Mutating an antibody Fv against a DUF4325 protein

The target was a DUF4325 domain-containing protein from Methanosphaera sp. rholeuAM74, or possibly one domain of it: MTIELKIVNYLDEYLISDKMAIALFNQIKNISDEKIIFDFTDVKHITPDFATQYVFIRENMAKNIEEINLTEEQKAIFMIAKIEL

The starting antibody's heavy chain (HC) and light chain (LC), each numbered sequentially, were: VH: DVQLQESGPSLVKPSQTLSLTCSVTGDSSTSGAWSWIRKFPGNRLEYMGYVGYRGSTLYNPSLKSRISITRDTSKNQYYLDLNSVTTEDTATYYCANKNLEYWGQGTLVTVSA VL: DIVLTQSPATLSVTPGNSVSLSCRASQSIIDALHWYQQKSHESPRLLIKAASTRMSGIPSRFSGSGSGTDFTLSINSVETEDFGMYFCQQALLRLLTFGGGTKLEIK

Modelled complex:
Amino acid sequence: MTIELKIVNYLDEYLISDKMAIALFNQIKNISDEKIIFDFTDVKHITPDFATQYVFIRENMAKNIEEINLTEEQKAIFMIAKIEL
Amino acid sequence: DVQLQESGPSLVKPSQTLSLTCSVTGDSSTSGAWSWIRKFPGNRLEYMGYVGYRGSTLYNPSLKSRISITRDTSKNQYYLDLNSVTTEDTATYYCANKNLEYWGQGTLVTVSA
Amino acid sequence: DIVLTQSPATLSVTPGNSVSLSCRASQSIIDALHWYQQKSHESPRLLIKAASTRMSGIPSRFSGSGSGTDFTLSINSVETEDFGMYFCQQALLRLLTFGGGTKLEIK
């Protein structure tokens, strides 16, 4: 009912484009679990383009998504994206 | 409890700039992104773009050289400027929040000589 | 660009009967598909978010289904207040796009 997915196994250590955020959510579209936990361990960089697209998709989907192991810098980039949108 | 209202001219001449104001009241008026949408005769909707809380913008590429969306946070107002209009810009113009849950009443703008 | 194709363009129904409205996306949008109702002289009203989540205050006779490219809005036992335009809208890309609409009218 909950699945934990390590981001670098699905994408890259560098999360730089909005297309990467779209690709992430497309890969998880058929997961039947009600809750998905994205584990950001080993992610080295997140750009505003990725973060904004990620937050936008997350807020327009029905699935429950939680992020873990974000650095303080990464938490800040996601918070800025949430405020902007 | 968010309320939006469009205001501006109902008639604009070709080659001029169409300028509209969206006035926003309610609990969410100072945060998030705000959008402009238009509805052409024949019921076709077109998303024009948004301005974010910190002033970032996204514009429909079909309008990119002509469109400007700006904000004045002290007045809770958002502005649409569309320059070099033609009769094909005749439409009802709506402002809305980014997720398009709250819409203004719409204002018909006719572009005619 | 993501193109949304709605069908039929017009749907005539006798009140009390049920209908289904179709929206097809040119590429997968997962479940990021919203449905709007617009009655004459009114602004669009958000009915269904994320393919199937009914908004607060929307009657239970409205339901949404589908994922990927094929989406359906169902109205069980249509009431006279339901006549008007229905639009689907993708929310996968921040540059939002709308379907061409389905007109629901009295038979």

All the structures and changes in binding that follow came from prediction, not from measurement.

1. The first round paired HC A33→S with LC T53→I, and the design scored level with the starting baseline. In CDR-H1, the alanine had packed against target L85, whereas the serine made a backbone-to-backbone hydrogen bond with target E84 instead. In CDR-L2, isoleucine turned a glancing touch on target A62 into packing. These small exchanges brought no net gain, and neither mutation was kept.

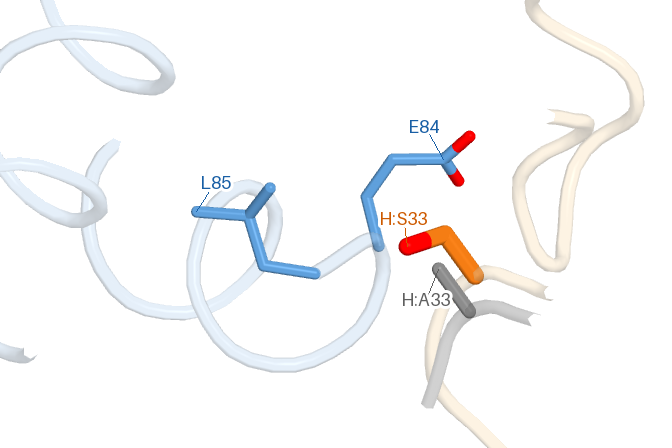
HC A33→S is shown near target E84 and L85, with the old side chain in gray, the new one in orange and target residues in blue. Only one of the repeated predictions is pictured each time, with dashes for its possible hydrogen bonds; the discussion ignores those that don't recur across predictions.

2. HC G52→T together with HC K98→E was predicted to impair binding. G52, in CDR-H2, had just grazed target E84, and K98, in CDR-H3, had packed on target F56. The variant could not be placed reliably on the target, so its new contacts were unknown. Threonine may have crowded the glycine's position, or glutamate may have been unwelcome near the target's acidic residues. The baseline stayed.

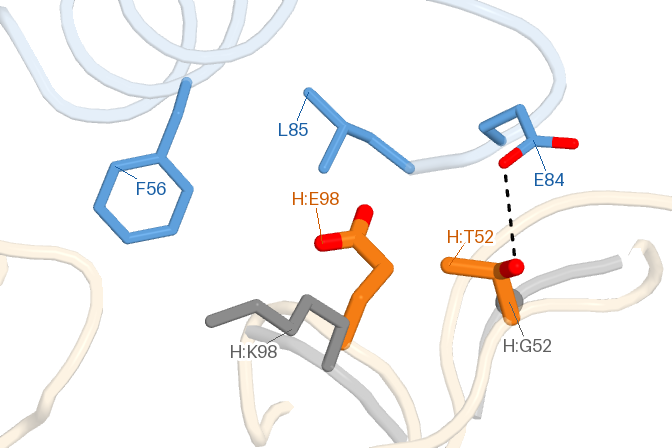
HC K98→E and HC G52→T are shown with target F56, E84 and L85.

3. With HC G52→H and LC A50→P, the design scored below the baseline and was dropped. LC A50, in CDR-L2, had rested against target M61 and A62, but again no trustworthy complex emerged. Histidine put a ring where there had been no side chain, while proline restricted the backbone and removed its amide hydrogen. Either could have distorted a contacting loop.

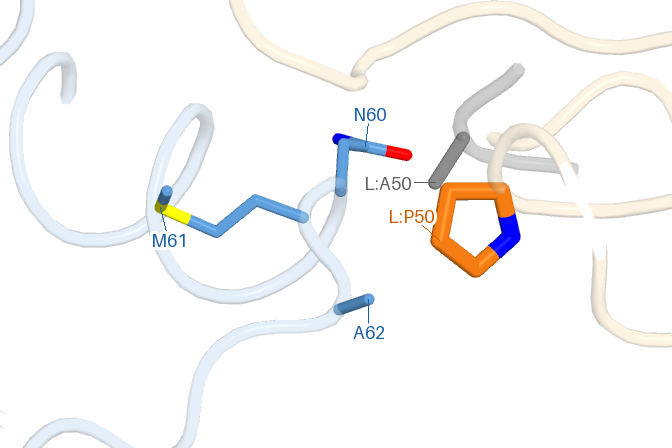
LC A50→P is shown beside target N60, M61 and A62.

4. Next came HC A33→F and LC R94→L, which left predicted binding about the same. The phenylalanine kept the packing on target L85 and added a backbone hydrogen bond with target E84. In CDR-L3, leucine still reached target F56 but gave up the arginine's salt bridge to target D18 and its packing on T52. Elsewhere, HC K98 traded target F56 for a hydrogen bond to the backbone of L85, and HC Y53 lost one bond to target E84. Gains may have offset losses, and the baseline was unchanged.

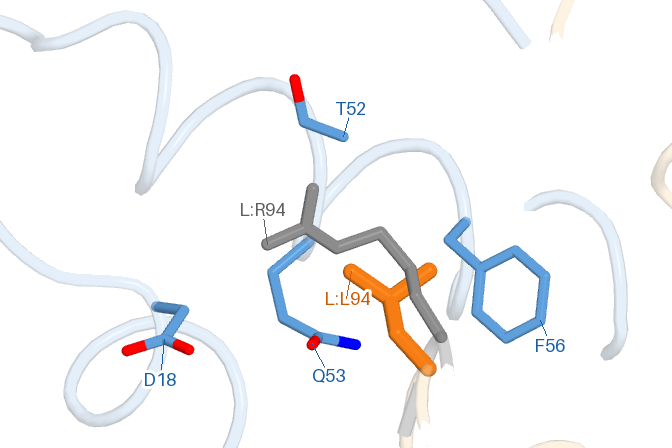
LC R94→L is shown with target D18, T52, Q53 and F56.

5. The combination of HC G52→K, HC S56→K and LC D31→F scored far below the baseline. HC S56 had hydrogen-bonded to target E84 through both backbone and side chain, and LC D31, in CDR-L1, had packed on target M61. Lysines near a glutamate and a phenylalanine near a methionine were chemically plausible, yet the variant found no dependable binding position. Bulk may have outweighed complementarity, and all three mutations were discarded.

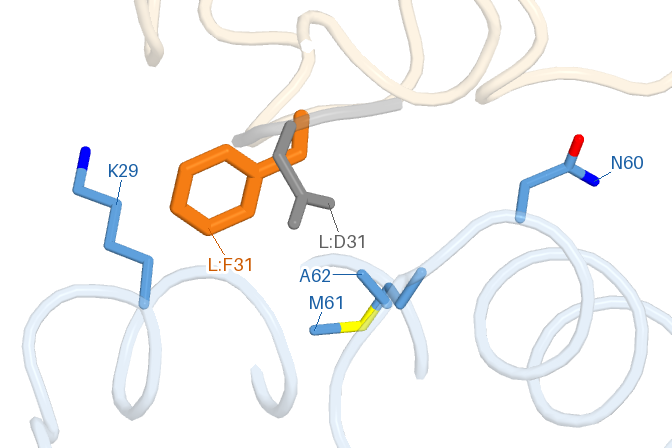
LC D31→F is shown near target K29, N60, M61 and A62.

6. Predicted binding was impaired by HC G52→Y with LC T53→A, so the baseline held. Both original residues had only brushed the target, at E84 and A62 respectively, and the variant's placement was uncertain. Threonine, histidine, lysine and tyrosine at HC 52 had now all accompanied a decline. That suggested a need for glycine's small size or backbone freedom, although the position was never changed alone.

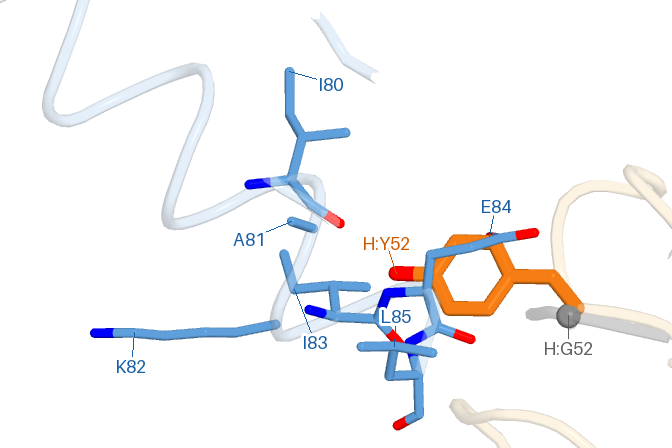
HC G52→Y is shown with target I80 through L85, with the variant laid onto the earlier design's pose.

7. HC R54→K, LC S28→Y and LC K49→Y together made little difference to the modelled interface. In CDR-H2, the lysine kept the backbone hydrogen bond to target E84 and packed there instead of on target I80. LC Y28 packed on target K29, but LC I30 lost that same contact. The framework tyrosine at LC 49 gave up a hydrogen bond to the backbone of target E59, while HC K98 gained a salt bridge with that residue. Contacts had mostly changed hands, and nothing was carried forward.

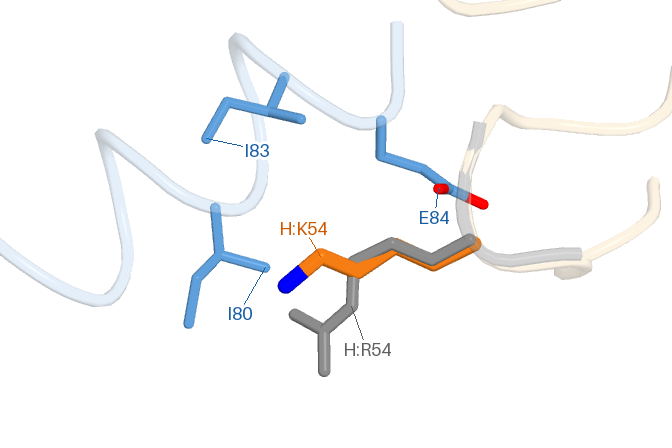
HC R54→K is shown with target I80, I83 and E84.

8. With the neighbouring CDR-L3 mutations LC L92→M and LC L93→E, the modelled interface improved greatly. Methionine preserved the packing on target I57 and the backbone hydrogen bond to target Q53, and also reached target F25. Its flexible, unbranched chain plausibly suited this hydrophobic patch between helices. The glutamate packed on target I22, as leucine had. Next door, LC R94 gained a salt bridge with target D49 and a backbone hydrogen bond to target Q53, while HC R54 moved its packing from target I80 to E84. Neither mutation could be credited separately, and the pair became the new baseline.

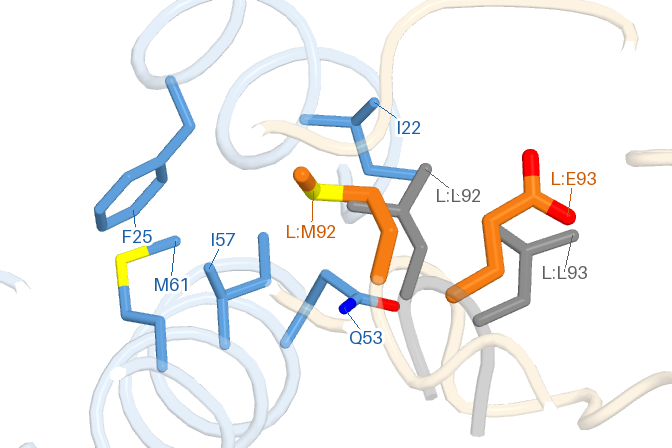
LC L92→M and LC L93→E are shown with target I22, F25, Q53, I57 and M61.

9. HC R54→P plus HC K98→R was predicted to impair binding severely. The arginine at HC 98 packed on target F56 and L85 just as the lysine had. Proline, however, lost the packing and backbone hydrogen bond that HC R54 had made with target E84, and neighbouring HC Y53 lost its packing and backbone-to-backbone bond there. HC A33 shifted from target L85 to E84. Proline, which cannot donate a backbone hydrogen bond, was the likelier cause, and the round 8 baseline remained.

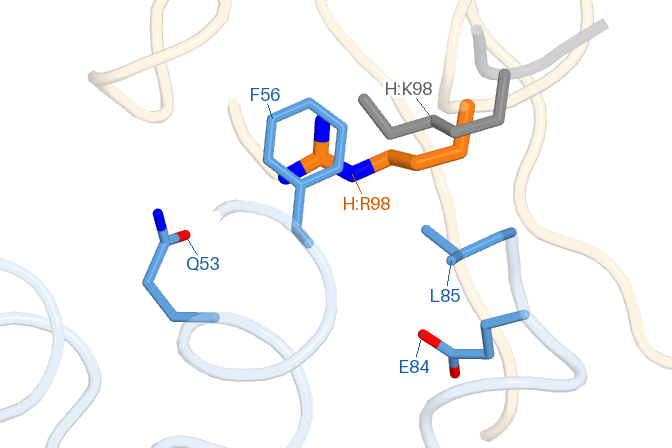
HC K98→R is shown near target Q53, F56, E84 and L85.

10. A design carrying HC Y53→Q, LC I30→Y and LC A32→L scored above the baseline. The glutamine kept both backbone hydrogen bonds with target E84 and the packing on I83, though it no longer packed on E84. In CDR-L1, tyrosine retained the contacts with target F25, K29 and M61 and added hydrogen bonds to the backbone of F25 and K29. Leucine packed on target N60 and M61, where alanine had scarcely reached N60. A few neighbouring contacts came and went, including the loss of LC D31 on target M61. Fuller packing by CDR-L1 was a reasonable explanation, and all three mutations entered the baseline.

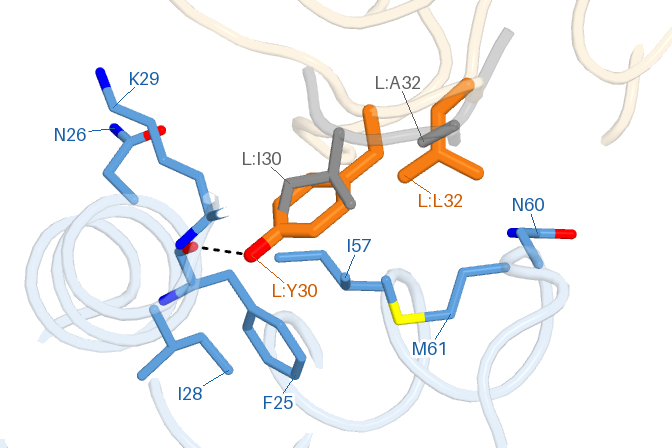
LC I30→Y and LC A32→L are shown with target F25, N26, I28, K29, I57, N60 and M61.

11. After HC Y50→W and LC R94→Y, the design scored far below the baseline and was set aside. HC Y50, in CDR-H2, had lightly touched target T52 and L85. LC R94 had formed a salt bridge with target D18, packed along T52, Q53 and F56, and hydrogen-bonded to Q53 through its backbone. No convincing complex was obtained. Since leucine at LC 94 had been tolerated in round 4, on an earlier design, the rings' shape may have mattered as well as the lost charge.

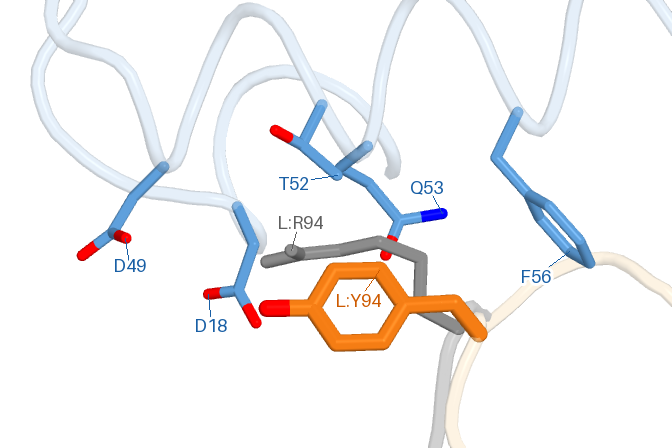
LC R94→Y is shown with target D18, D49, T52, Q53 and F56.

12. Pairing LC Y30→F with LC R94→Y was predicted to impair binding sharply, and the baseline stood. Phenylalanine lacked the hydroxyl suited to bonding with the backbone of target F25 and K29, and tyrosine could not replace the salt bridge to target D18. The variant's position was again unresolved. Two large declines cast suspicion on tyrosine at LC 94, but each had involved a second mutation.

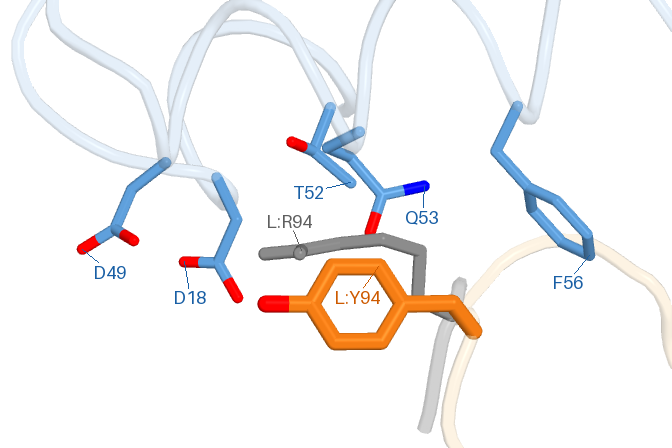
LC R94→Y is drawn among target D18, D49, T52, Q53 and F56.

13. LC M55→E and LC E93→D were predicted to improve binding. Position 55, in CDR-L2, had no persistent contact with the target before or after, and the aspartate packed on target I22 as the glutamate had. LC R94 regained the salt bridge to target D49, which had been absent from the round 10 design. The shorter neighbour may have helped position that arginine, but the mutated residues' own contacts did not explain the gain. Both were kept in the new baseline.

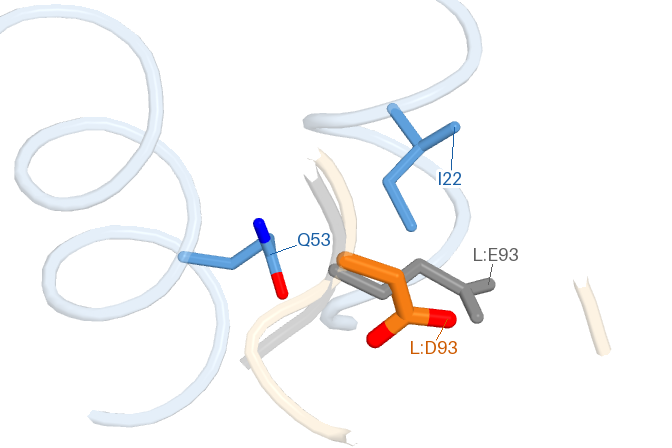
LC E93→D is shown beside target I22 and Q53.

14. The modelled interface deteriorated with HC G32→E and HC L58→F, and neither was retained. The CDR-H1 glycine had lain close to target I83, E84 and L85, whereas the glutamate made no lasting contact. At HC 58, phenylalanine only skimmed target D18, like the leucine before it. HC S56 gained packing on target E84, but HC Q53 lost its backbone-to-backbone bond there and HC K98 left target F56. An added negative charge near the target's acidic end may have disturbed these loops.

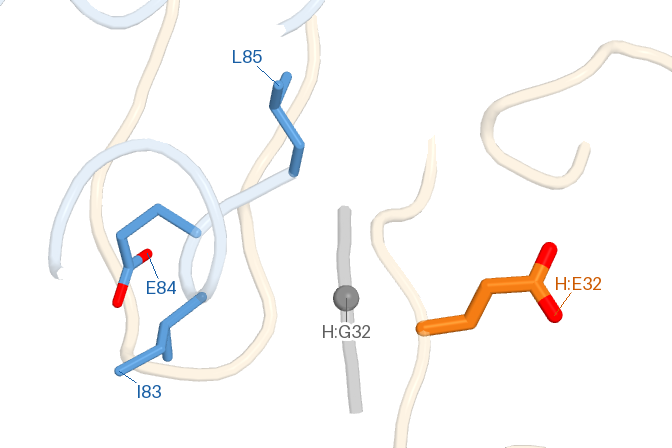
HC G32→E is shown near target I83, E84 and L85.

15. HC Y50→S combined with LC Y30→F scored far below the baseline and was dropped. Serine lost the light touch on target T52 and L85. Phenylalanine still packed on target F25, K29 and M61, but the hydrogen bonds to the target backbone disappeared. HC Q53 also lost its backbone-to-backbone bond with target E84, HC K98 exchanged target F56 for a bond to the E84 backbone, and LC R94 lost target D49. The LC 30 hydroxyl may have mattered, as may the HC 50 tyrosine's fit, but their effects were not separated.

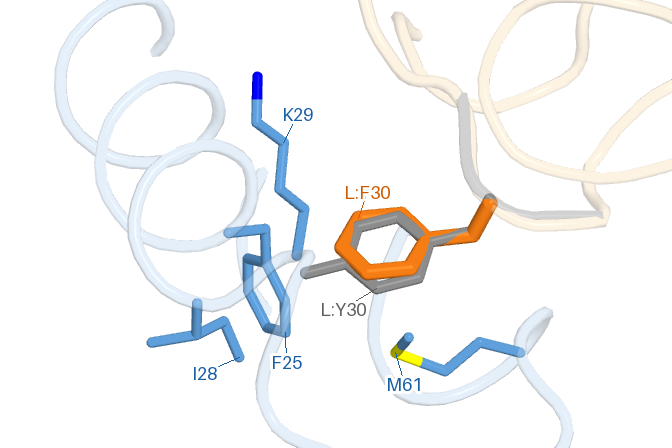
LC Y30→F is shown with target F25, I28, K29 and M61.

The best design overall came from round 13 and scored far above the start, with a confidently modelled interface. It carried HC Y53→Q and LC I30→Y, A32→L, M55→E, L92→M and L93→D: VH: DVQLQESGPSLVKPSQTLSLTCSVTGDSSTSGAWSWIRKFPGNRLEYMGYVGQRGSTLYNPSLKSRISITRDTSKNQYYLDLNSVTTEDTATYYCANKNLEYWGQGTLVTVSA VL: DIVLTQSPATLSVTPGNSVSLSCRASQSIYDLLHWYQQKSHESPRLLIKAASTRESGIPSRFSGSGSGTDFTLSINSVETEDFGMYFCQQAMDRLLTFGGGTKLEIK

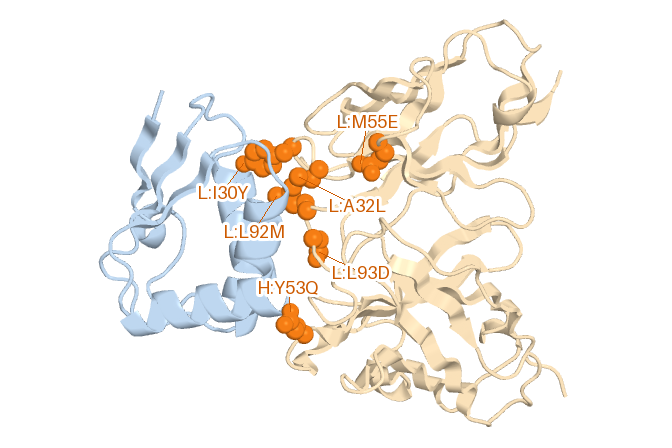
The whole final complex is shown with the target in pale blue, the binder in pale orange and the side chains that differ from the start as orange spheres.

For this target, the predictions favored a light chain that covered the hydrophobic patch while making polar contacts around it. That meant tyrosine at LC 30 against target F25, K29 and M61, leucine at LC 32 against target N60 and M61, and methionine at LC 92 against target F25 and I57. They also favored aspartate at LC 93 beside target I22, and arginine at LC 94 pairing with target D18 and D49. LC R94, LC L96 and HC K98 packed on target F56, while HC Q53, R54 and S56 held target E84, largely through backbone hydrogen bonds.

The predictions argued against any of the side chains tried at HC G52, proline at HC 54 or LC 50, glutamate at HC 32 or 98, replacing HC Y50, tyrosine at LC 94 and removing the hydroxyl at LC 30. Because every round combined mutations, each of these preferences remained an inference about a single position.